# Antibody recognition of a GIY-YIG domain-containing protein

The target was a GIY-YIG domain-containing protein from the Terrabacteria group.

Target sequence, possibly a single domain: MIDTLHYVYIVRCKDDTLYTGYTTNVERRVAMHNAGKGARYTRARLPVVLMMSWQFASKGDALRTEYALKRYPRSQKLRLLASPDLLTQAMSVTDCTLE

Starting antibody Fv, numbered sequentially along each chain: VH: QVQLQESGPGLVKPSQTLSLTCSFSGFSLSDDGFVAGWIRQPSGKGLEWLAHIYASDDTNYNPSLKSRLTISKDTSKNQVSLKITSVTAADTAVYFCAHIDLFRLYFDYWGQGTLVTVSS VL: DIQMTQSTSSLSASVGDRVTITCRASQSVNKRLNWYQQKPGKAVKLLIYYASKLQSGVPSRFSGSGSGTDYTLTISSLQQEDFATYFCQQNLSDAWTFGQGTKLEIK

A model of the two together, with the target as the first chain:
């Protein structure tokens, strides 16, 4: 039996903005966005292109990461896209300093 | 300050559905960082996590009870609810609701608990 | 499921004693372990998170340690108000589990 995996992802929208989301299936979620069945933000900015996804074993870890990542300014998101391992490190640092 | 108050039926007959409500004050369920859940404690026994719900309406359930549990929230009433179907005497317990810190994933504020007895 | 075992169900100690409560996980939880205090008639209180980090407002006599499968809660100088039941809890998986509790009785 294979456990459900959880993903946080970033897509690039037509207007070059970045959108962060959570899903259990990245390919299906991106297809939903591009079919106009996703979030209001992305429906106004189609098409979207998948830039990166990160995998988590637990829903709780994915959801807290999505929450934190949504609050990153664009420059920090671009750093993550260039160095994907930084997200795990940033969450560990965030957990230690965010009281 | 954050406060939680459980409300429940007190007494439920076997095979019925147990419905519990938790009212929050000092924290809004409309906050997109909101997380809350339910824990129970049978008399003289330990704590058992039941379920929790995120602001996104994502949920997690205790696997041993998942088929009988439904957690939901009502942001307009600032309430979280739990239903347990087909109750038996084994469901007799004190039921707690609790707020969950999203970033650290622990129960940081607990209600005082409400006793539910399943008896004929 | 990750099972949490507190091998000691009840412990007696005197005011001023150093008390250690243990918790063992059925598999490594990577310090994803919290400690709670339950007193009769009071709301449950979080003491320690991430194995060793002290929650705000918790007295410094409480400390936590451990890694992998083995974790401890320590009270360095037991006070009268520390009479309570103590639970460990893992949050590594989405199926959160508690230890069965250790009741601390003060002589």
């Amino acid at each position: 039996m294979i456990d459900t995996l959880h993903y946080v992802y970033i897509v690039r929208c037509k207007d070059d903005t970045l959108y962060t989301g959570y899903t259990t299936n990245v390919e299906r979620r991106v297809a939903m966005h591009n079919a106009g069945k996703g979030a209001r933000y992305t429906r106004a900015r189609l098409p979207v292109v998948l830039m990166m996804s990160w995998q988590f074993a637990s829903k709780g870890d994915a959801l807290r990461t999505e929450y934190a990542l949504k609050r990153y300014p664009r420059s920090q998101k671009l750093r993550l896209l260039a160095s994907p391992d930084l997200l795990t490190q940033a969450m560990s640092v965030t957990d230690c300093t965010l009281e | 300050q954050v406060q939680l108050q459980e409300s429940g039926p007190g007494l439920v007959k076997p095979s019925q559905t147990l419905s519990l409500t938790c009212s929050f004050s000092g924290f809004s369920l409309s906050d997109d960082g909101f997380v809350a859940g339910w824990i129970r404690q049978p008399s003289g026994k330990g704590l058992e996590w039941l379920a929790h719900i995120y602001a996104s309406d994502d949920t997690n359930y205790n696997p041993s009870l998942k088929s009988r549990l439904t957690i939901s929230k009502d942001t307009s009433k600032n309430q979280v609810s739990l239903k347990i179907t087909s109750v038996t005497a084994a469901d007799t317990a004190v039921y707690f609701c609790a707020h969950i810190d999203l970033f650290r994933l622990y129960f940081d504020y607990w209600g005082q608990g409400t006793l539910v007895t399943v008896s004929s | 499921d990750i099972q949490m075992t507190q091998s000691t169900s009840s412990l007696s100690a005197s005011v001023g004693d150093r008390v250690t409560i243990t918790c063992r996980a059925s598999q490594s939880v990577n310090k994803r372990l919290n400690w709670y205090q339950q007193k009769p008639g009071k709301a449950v209180k979080l003491l320690i998170y991430y194995a060793s980090k002290l929650q705000s407002g918790v007295p410094s006599r409480f400390s936590g340690s451990g890694s992998g499968t083995d974790y401890t809660l320590t009270i360095s100088s037991l006070q009268q108000e520390d009479f309570a039941t103590y639970f460990c809890q893992q949050n590594l998986s989405d199926a959160w589990t508690f230890g069965q509790g250790t009741k601390l009785e003060i002589k």

All structures and binding outcomes here were estimated by computation, and none was measured.

## CDR-H1 and CDR-H2

In terms of predicted binding, the first mutation, heavy-chain G33V, was a setback from the starting design. Gly33 had only grazed target Tyr67, and with valine the antibody could not be placed reliably on the target. The loop may have needed glycine's small size or backbone freedom, though the contacts did not establish this.

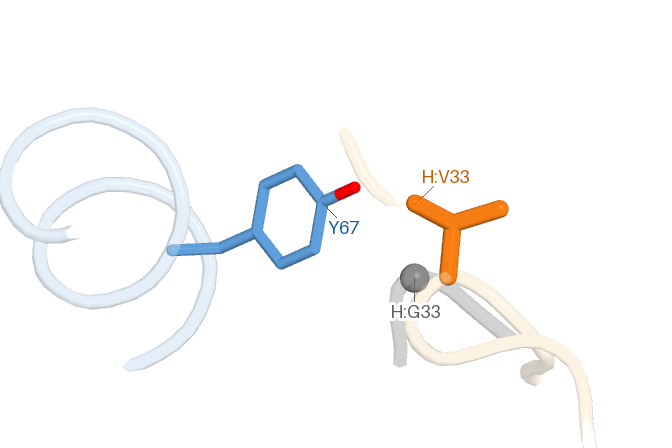
Heavy-chain G33V near target Tyr67, with the old side chain in gray, the new one in orange and target residues in blue. These views use one predicted model apiece and draw its polar contacts as dashes; the text counts only contacts that most of the models share.

The thing to know about heavy-chain D58N is that it strengthened the modelled interaction. Asp58 had rested against target Lys59 and Leu63, forming a salt bridge with the lysine. Asparagine kept both contacts and replaced the bridge with a hydrogen bond. A neutral amide is cheaper to withdraw from water than a carboxylate, which may have suited a position beside leucine. This variant became the incumbent, the design on which the next step was built.

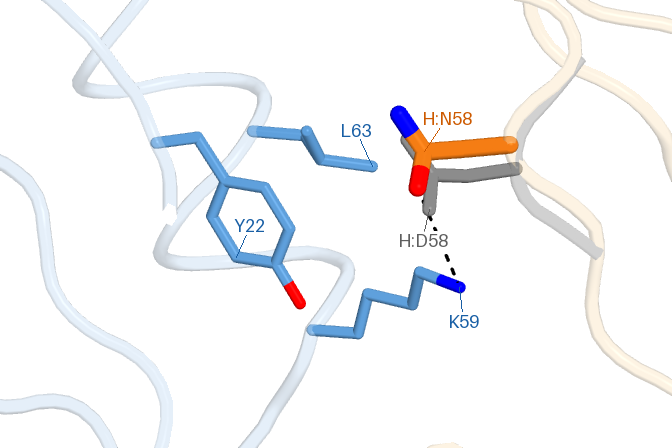
Heavy-chain D58N with target Tyr22, Lys59 and Leu63.

## CDR-L3 and target residues 58 to 60

As a result of light-chain D94E, much predicted affinity was lost. Asp94 had lain against target Ser58 and Lys59 and hydrogen-bonded to the backbone of Lys59 and Gly60, at the start of a helix, where free amide groups welcome a carboxylate. Glutamate gave no dependable pose despite its identical charge, suggesting that one extra methylene spoiled the fit.

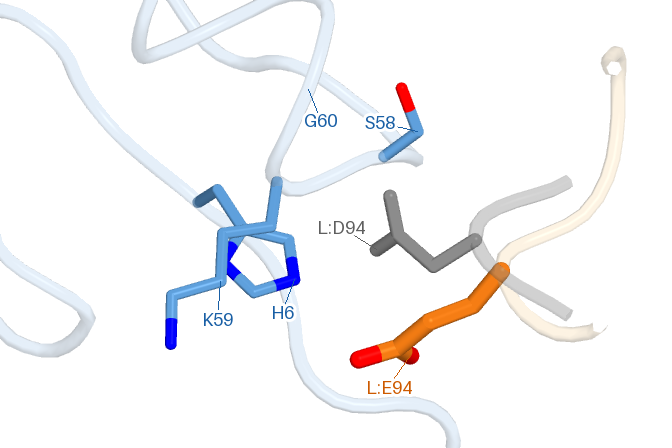
Light-chain D94E, overlaid on the earlier pose, with target His6, Ser58, Lys59 and Gly60.

In terms of computed binding, light-chain D94H fell far behind the incumbent. Again no trustworthy complex emerged. A bulkier, mostly neutral ring probably could not reproduce the carboxylate's bonds to the target backbone, and Asp94 stayed.

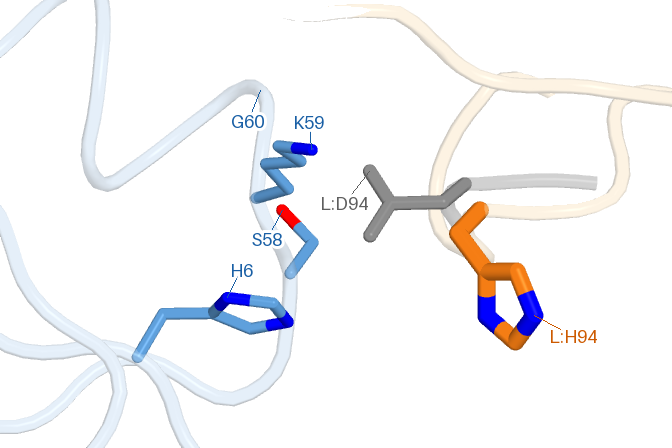
Light-chain D94H, overlaid on the earlier pose, with target His6, Ser58, Lys59 and Gly60.

The thing to know about light-chain L92I is that it left the predicted interaction essentially alone. Both isomers merely brushed target Ser58, so moving the branch point presumably had little to disturb. Leucine was retained.

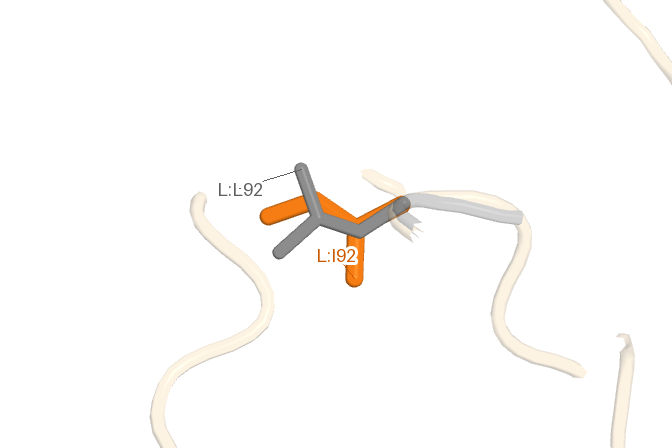
Light-chain L92I, with no target residue near enough to be drawn.

## CDR-H3 and the helix bearing target Tyr67

As a result of heavy-chain L102I, predicted affinity was gained. Leu102 had leaned on target Arg64 and Tyr67, whereas isoleucine at this step kept only Tyr67. Next door, heavy-chain Phe103 acquired a contact with target Ala68. The β-branched residue may have adjusted how the loop sat on the helix. The mutation joined D58N in the incumbent.

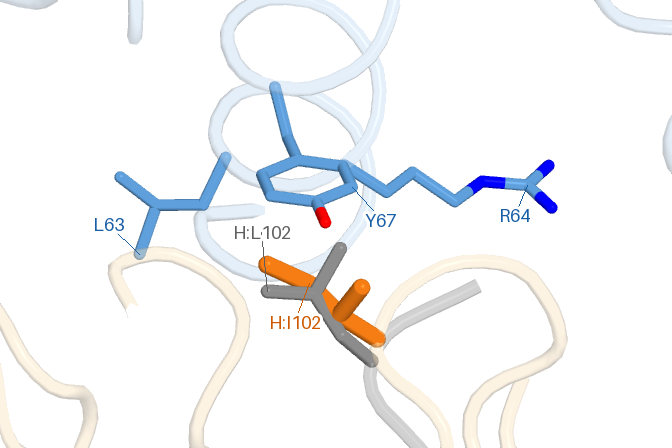
Heavy-chain L102I with target Leu63, Arg64 and Tyr67.

In terms of expected binding, heavy-chain F103H was an improvement, and it too was carried forward. Histidine preserved phenylalanine's backbone hydrogen bond to target Arg64 and its contact with Tyr67, but gave up Ala68. Heavy-chain Asn58 also lost its hydrogen bond to target Lys59. These losses did not explain the gain, although a smaller, more polar ring may have been easier to accommodate near the arginine.

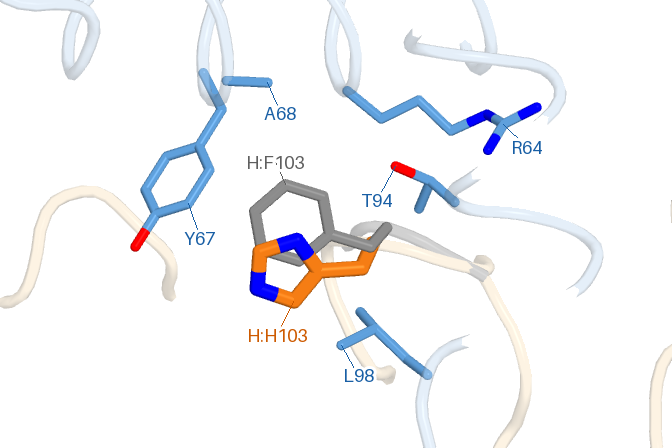
Heavy-chain F103H with target Arg64, Tyr67, Ala68, Thr94 and Leu98.

## CDR-H2 around target Leu63

The thing to know about heavy-chain Y54L is that it greatly weakened the modelled interaction. Tyr54 had nestled against target Leu63, while the leucine variant had no well-defined binding position. Hydrophobic character alone appeared to be a poor substitute for tyrosine's broad, flat ring, and the tyrosine stayed.

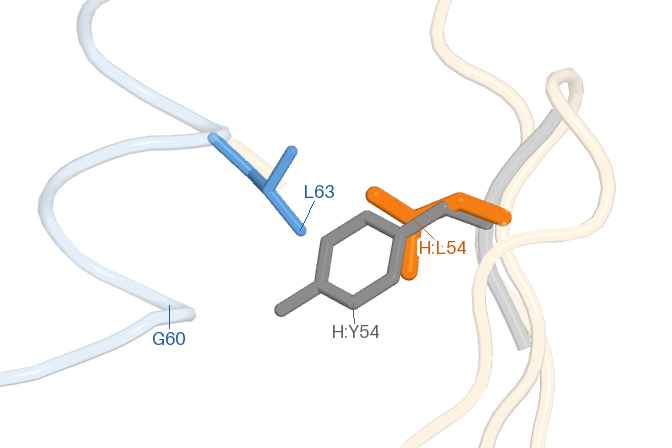
Heavy-chain Y54L, overlaid on the earlier pose, with target Gly60 and Leu63.

As a result of heavy-chain N58G, computed affinity dropped sharply. Asn58 had fitted against target Lys59 and Leu63, but glycine scarcely reached the lysine and left the leucine altogether. Since the incumbent already lacked the hydrogen bond here, lost packing or a looser loop was the likelier cause. Asparagine was kept.

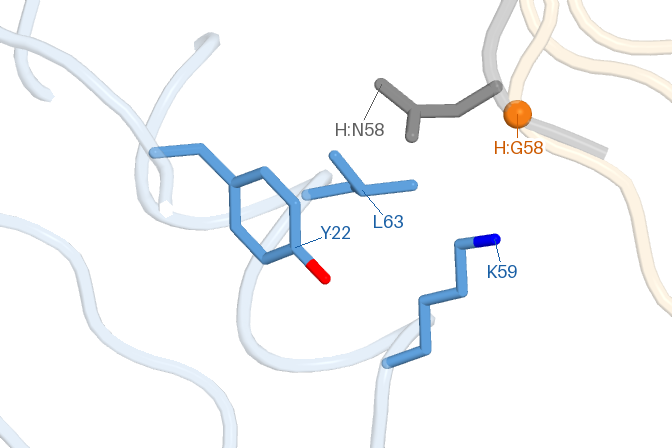
Heavy-chain N58G with target Tyr22, Lys59 and Leu63.

## Heavy-chain loops along the target's helix and C-terminal segment

In terms of predicted binding, heavy-chain R104S was neither a clear gain nor a clear loss. Arg104 had hydrogen-bonded to the backbone of target Thr94 and Leu98 and lain along the leucine. Serine made only glancing contact with target Thr94 and Asp95. The arginine's bonds may have done little more than repay the cost of ordering and desolvating a long, charged side chain. The incumbent stood.

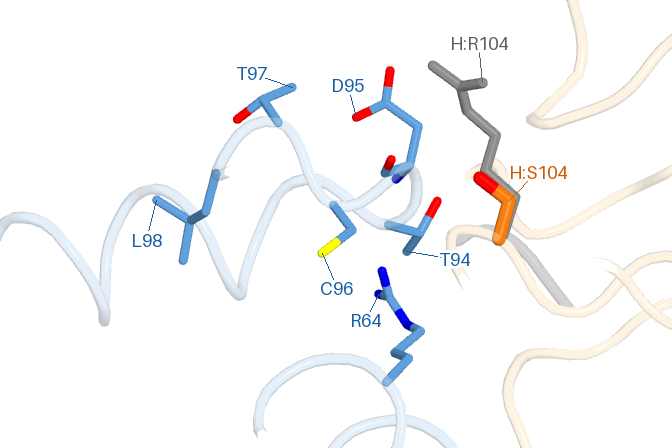
Heavy-chain R104S with target Arg64 and Thr94 through Leu98.

The thing to know about heavy-chain D31F is that it hardly altered the computed interaction. Aspartate and phenylalanine each just skimmed target Tyr67, so the added ring found no substantial partner. Indifference to so large a chemical change suggested a peripheral position, and Asp31 remained.

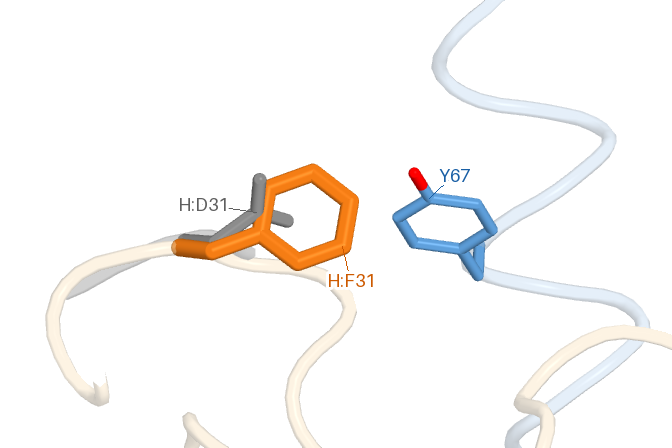
Heavy-chain D31F with target Tyr67.

As a result of heavy-chain R104M, predicted affinity stayed about level. Methionine surrendered arginine's contacts with target Thr94 and Leu98 and only approached Arg64. Elsewhere, light-chain Tyr50 parted from target Asp95 and Cys96, while heavy-chain Asn58 regained its hydrogen bond to target Lys59. Arg104 was retained, but the two replacements together implied that its contacts were dispensable.

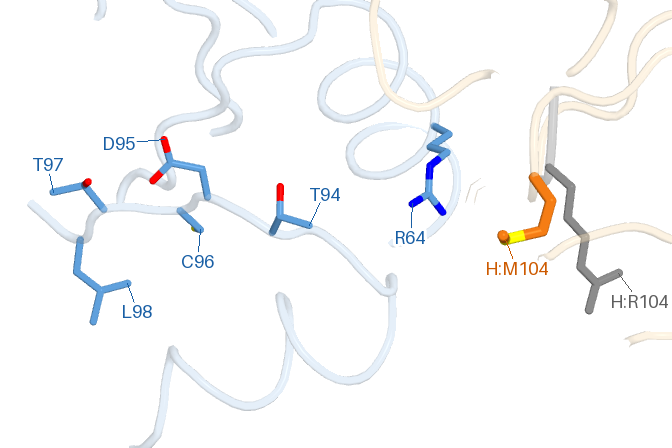
Heavy-chain R104M with target Arg64 and Thr94 through Leu98.

In terms of modelled binding, heavy-chain Y54K was far worse than the incumbent and was set aside. With tyrosine no longer there to meet target Leu63, the complex could not be predicted with confidence. A positive charge near target Lys59 and Arg64 may have been unwelcome, but neutral leucine had also fared badly, making loss of the aromatic side chain the simpler inference.

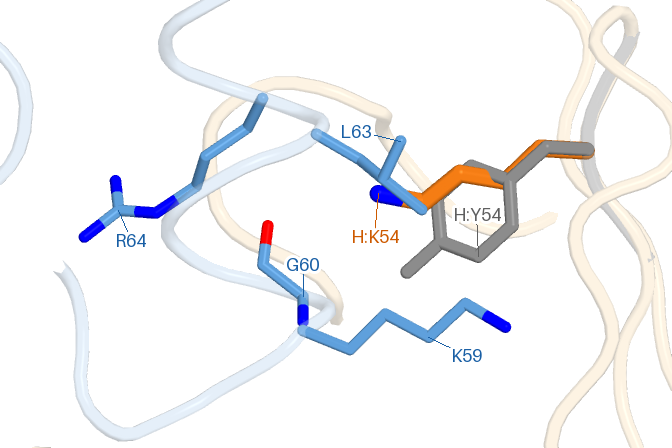
Heavy-chain Y54K, overlaid on the earlier pose, with target Lys59, Gly60, Leu63 and Arg64.

## CDR-L1 and CDR-L2

The thing to know about light-chain R32Y is that it weakened the predicted interaction. Arg32 had formed a salt bridge with target Asp61 while sitting near the like charge of Arg64. Tyrosine settled against target Val93 instead. Heavy-chain Asn58 recovered its hydrogen bond to target Lys59, but heavy-chain Arg104 lost its bond to target Thr94, and light-chain Tyr50 left target Cys96. The salt bridge seemed to outweigh the nearby repulsion, and Arg32 stayed.

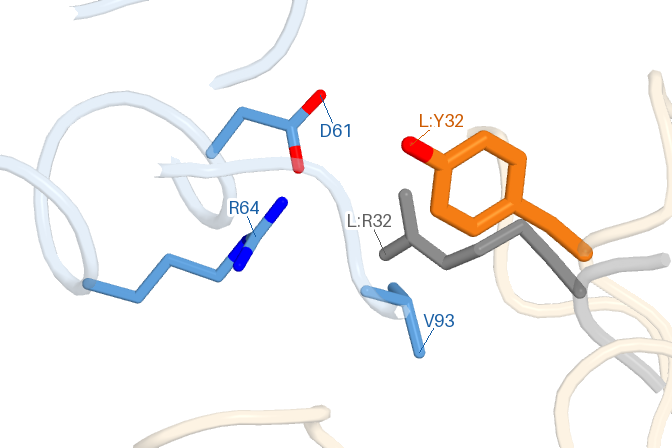
Light-chain R32Y with target Asp61, Arg64 and Val93.

As a result of light-chain Y50M, expected affinity was neither appreciably gained nor lost. Tyr50 had rested on target Asp95 and Cys96, whereas methionine only brushed Ser92. Heavy-chain Ile102 lost a contact with target Arg64 that it had by then recovered, and heavy-chain Arg104 lost its bond to target Thr94. These contacts apparently contributed little on balance. The incumbent was unchanged.

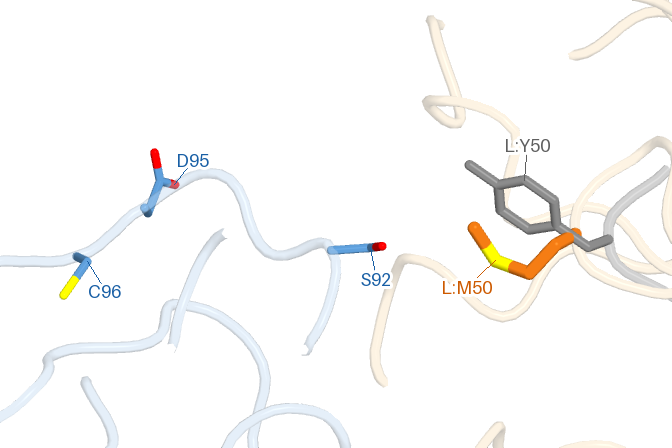
Light-chain Y50M with target Ser92, Asp95 and Cys96.

## The interface as a whole

The best design carried heavy-chain D58N, L102I and F103H. It was predicted to bind far better than the start, through a confidently modelled interface.

Its sequence: VH: QVQLQESGPGLVKPSQTLSLTCSFSGFSLSDDGFVAGWIRQPSGKGLEWLAHIYASDNTNYNPSLKSRLTISKDTSKNQVSLKITSVTAADTAVYFCAHIDIHRLYFDYWGQGTLVTVSS VL: DIQMTQSTSSLSASVGDRVTITCRASQSVNKRLNWYQQKPGKAVKLLIYYASKLQSGVPSRFSGSGSGTDYTLTISSLQQEDFATYFCQQNLSDAWTFGQGTKLEIK

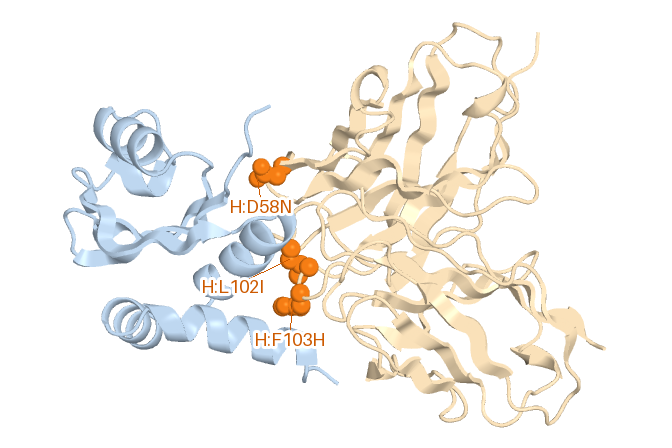
The whole final complex, with the target in pale blue, the antibody in pale orange and side chains that differ from the start as orange spheres.

The predictions favored a binder centered on the target helix running from Lys59 to Arg71. In the light chain, they called for a short carboxylate at position 94 to meet the helix's first backbone amides, and arginine at 32 opposite target Asp61. In the heavy chain, they preferred tyrosine at 54 and a neutral amide at 58 around target Leu63, with isoleucine at 102 and histidine at 103 against target Arg64 and Tyr67. Heavy-chain Asp32, Thr59 and Leu105 also engaged this helix but were never varied.

Heavy-chain positions 31 and 104 and light-chain positions 50 and 92 tolerated the replacements tried, without benefit. The predictions argued against lengthening light-chain Asp94 or swapping it for a ring, giving up the salt bridge of light-chain Arg32, removing the ring of heavy-chain Tyr54, stripping heavy-chain position 58 of its side chain, or putting valine in place of heavy-chain Gly33.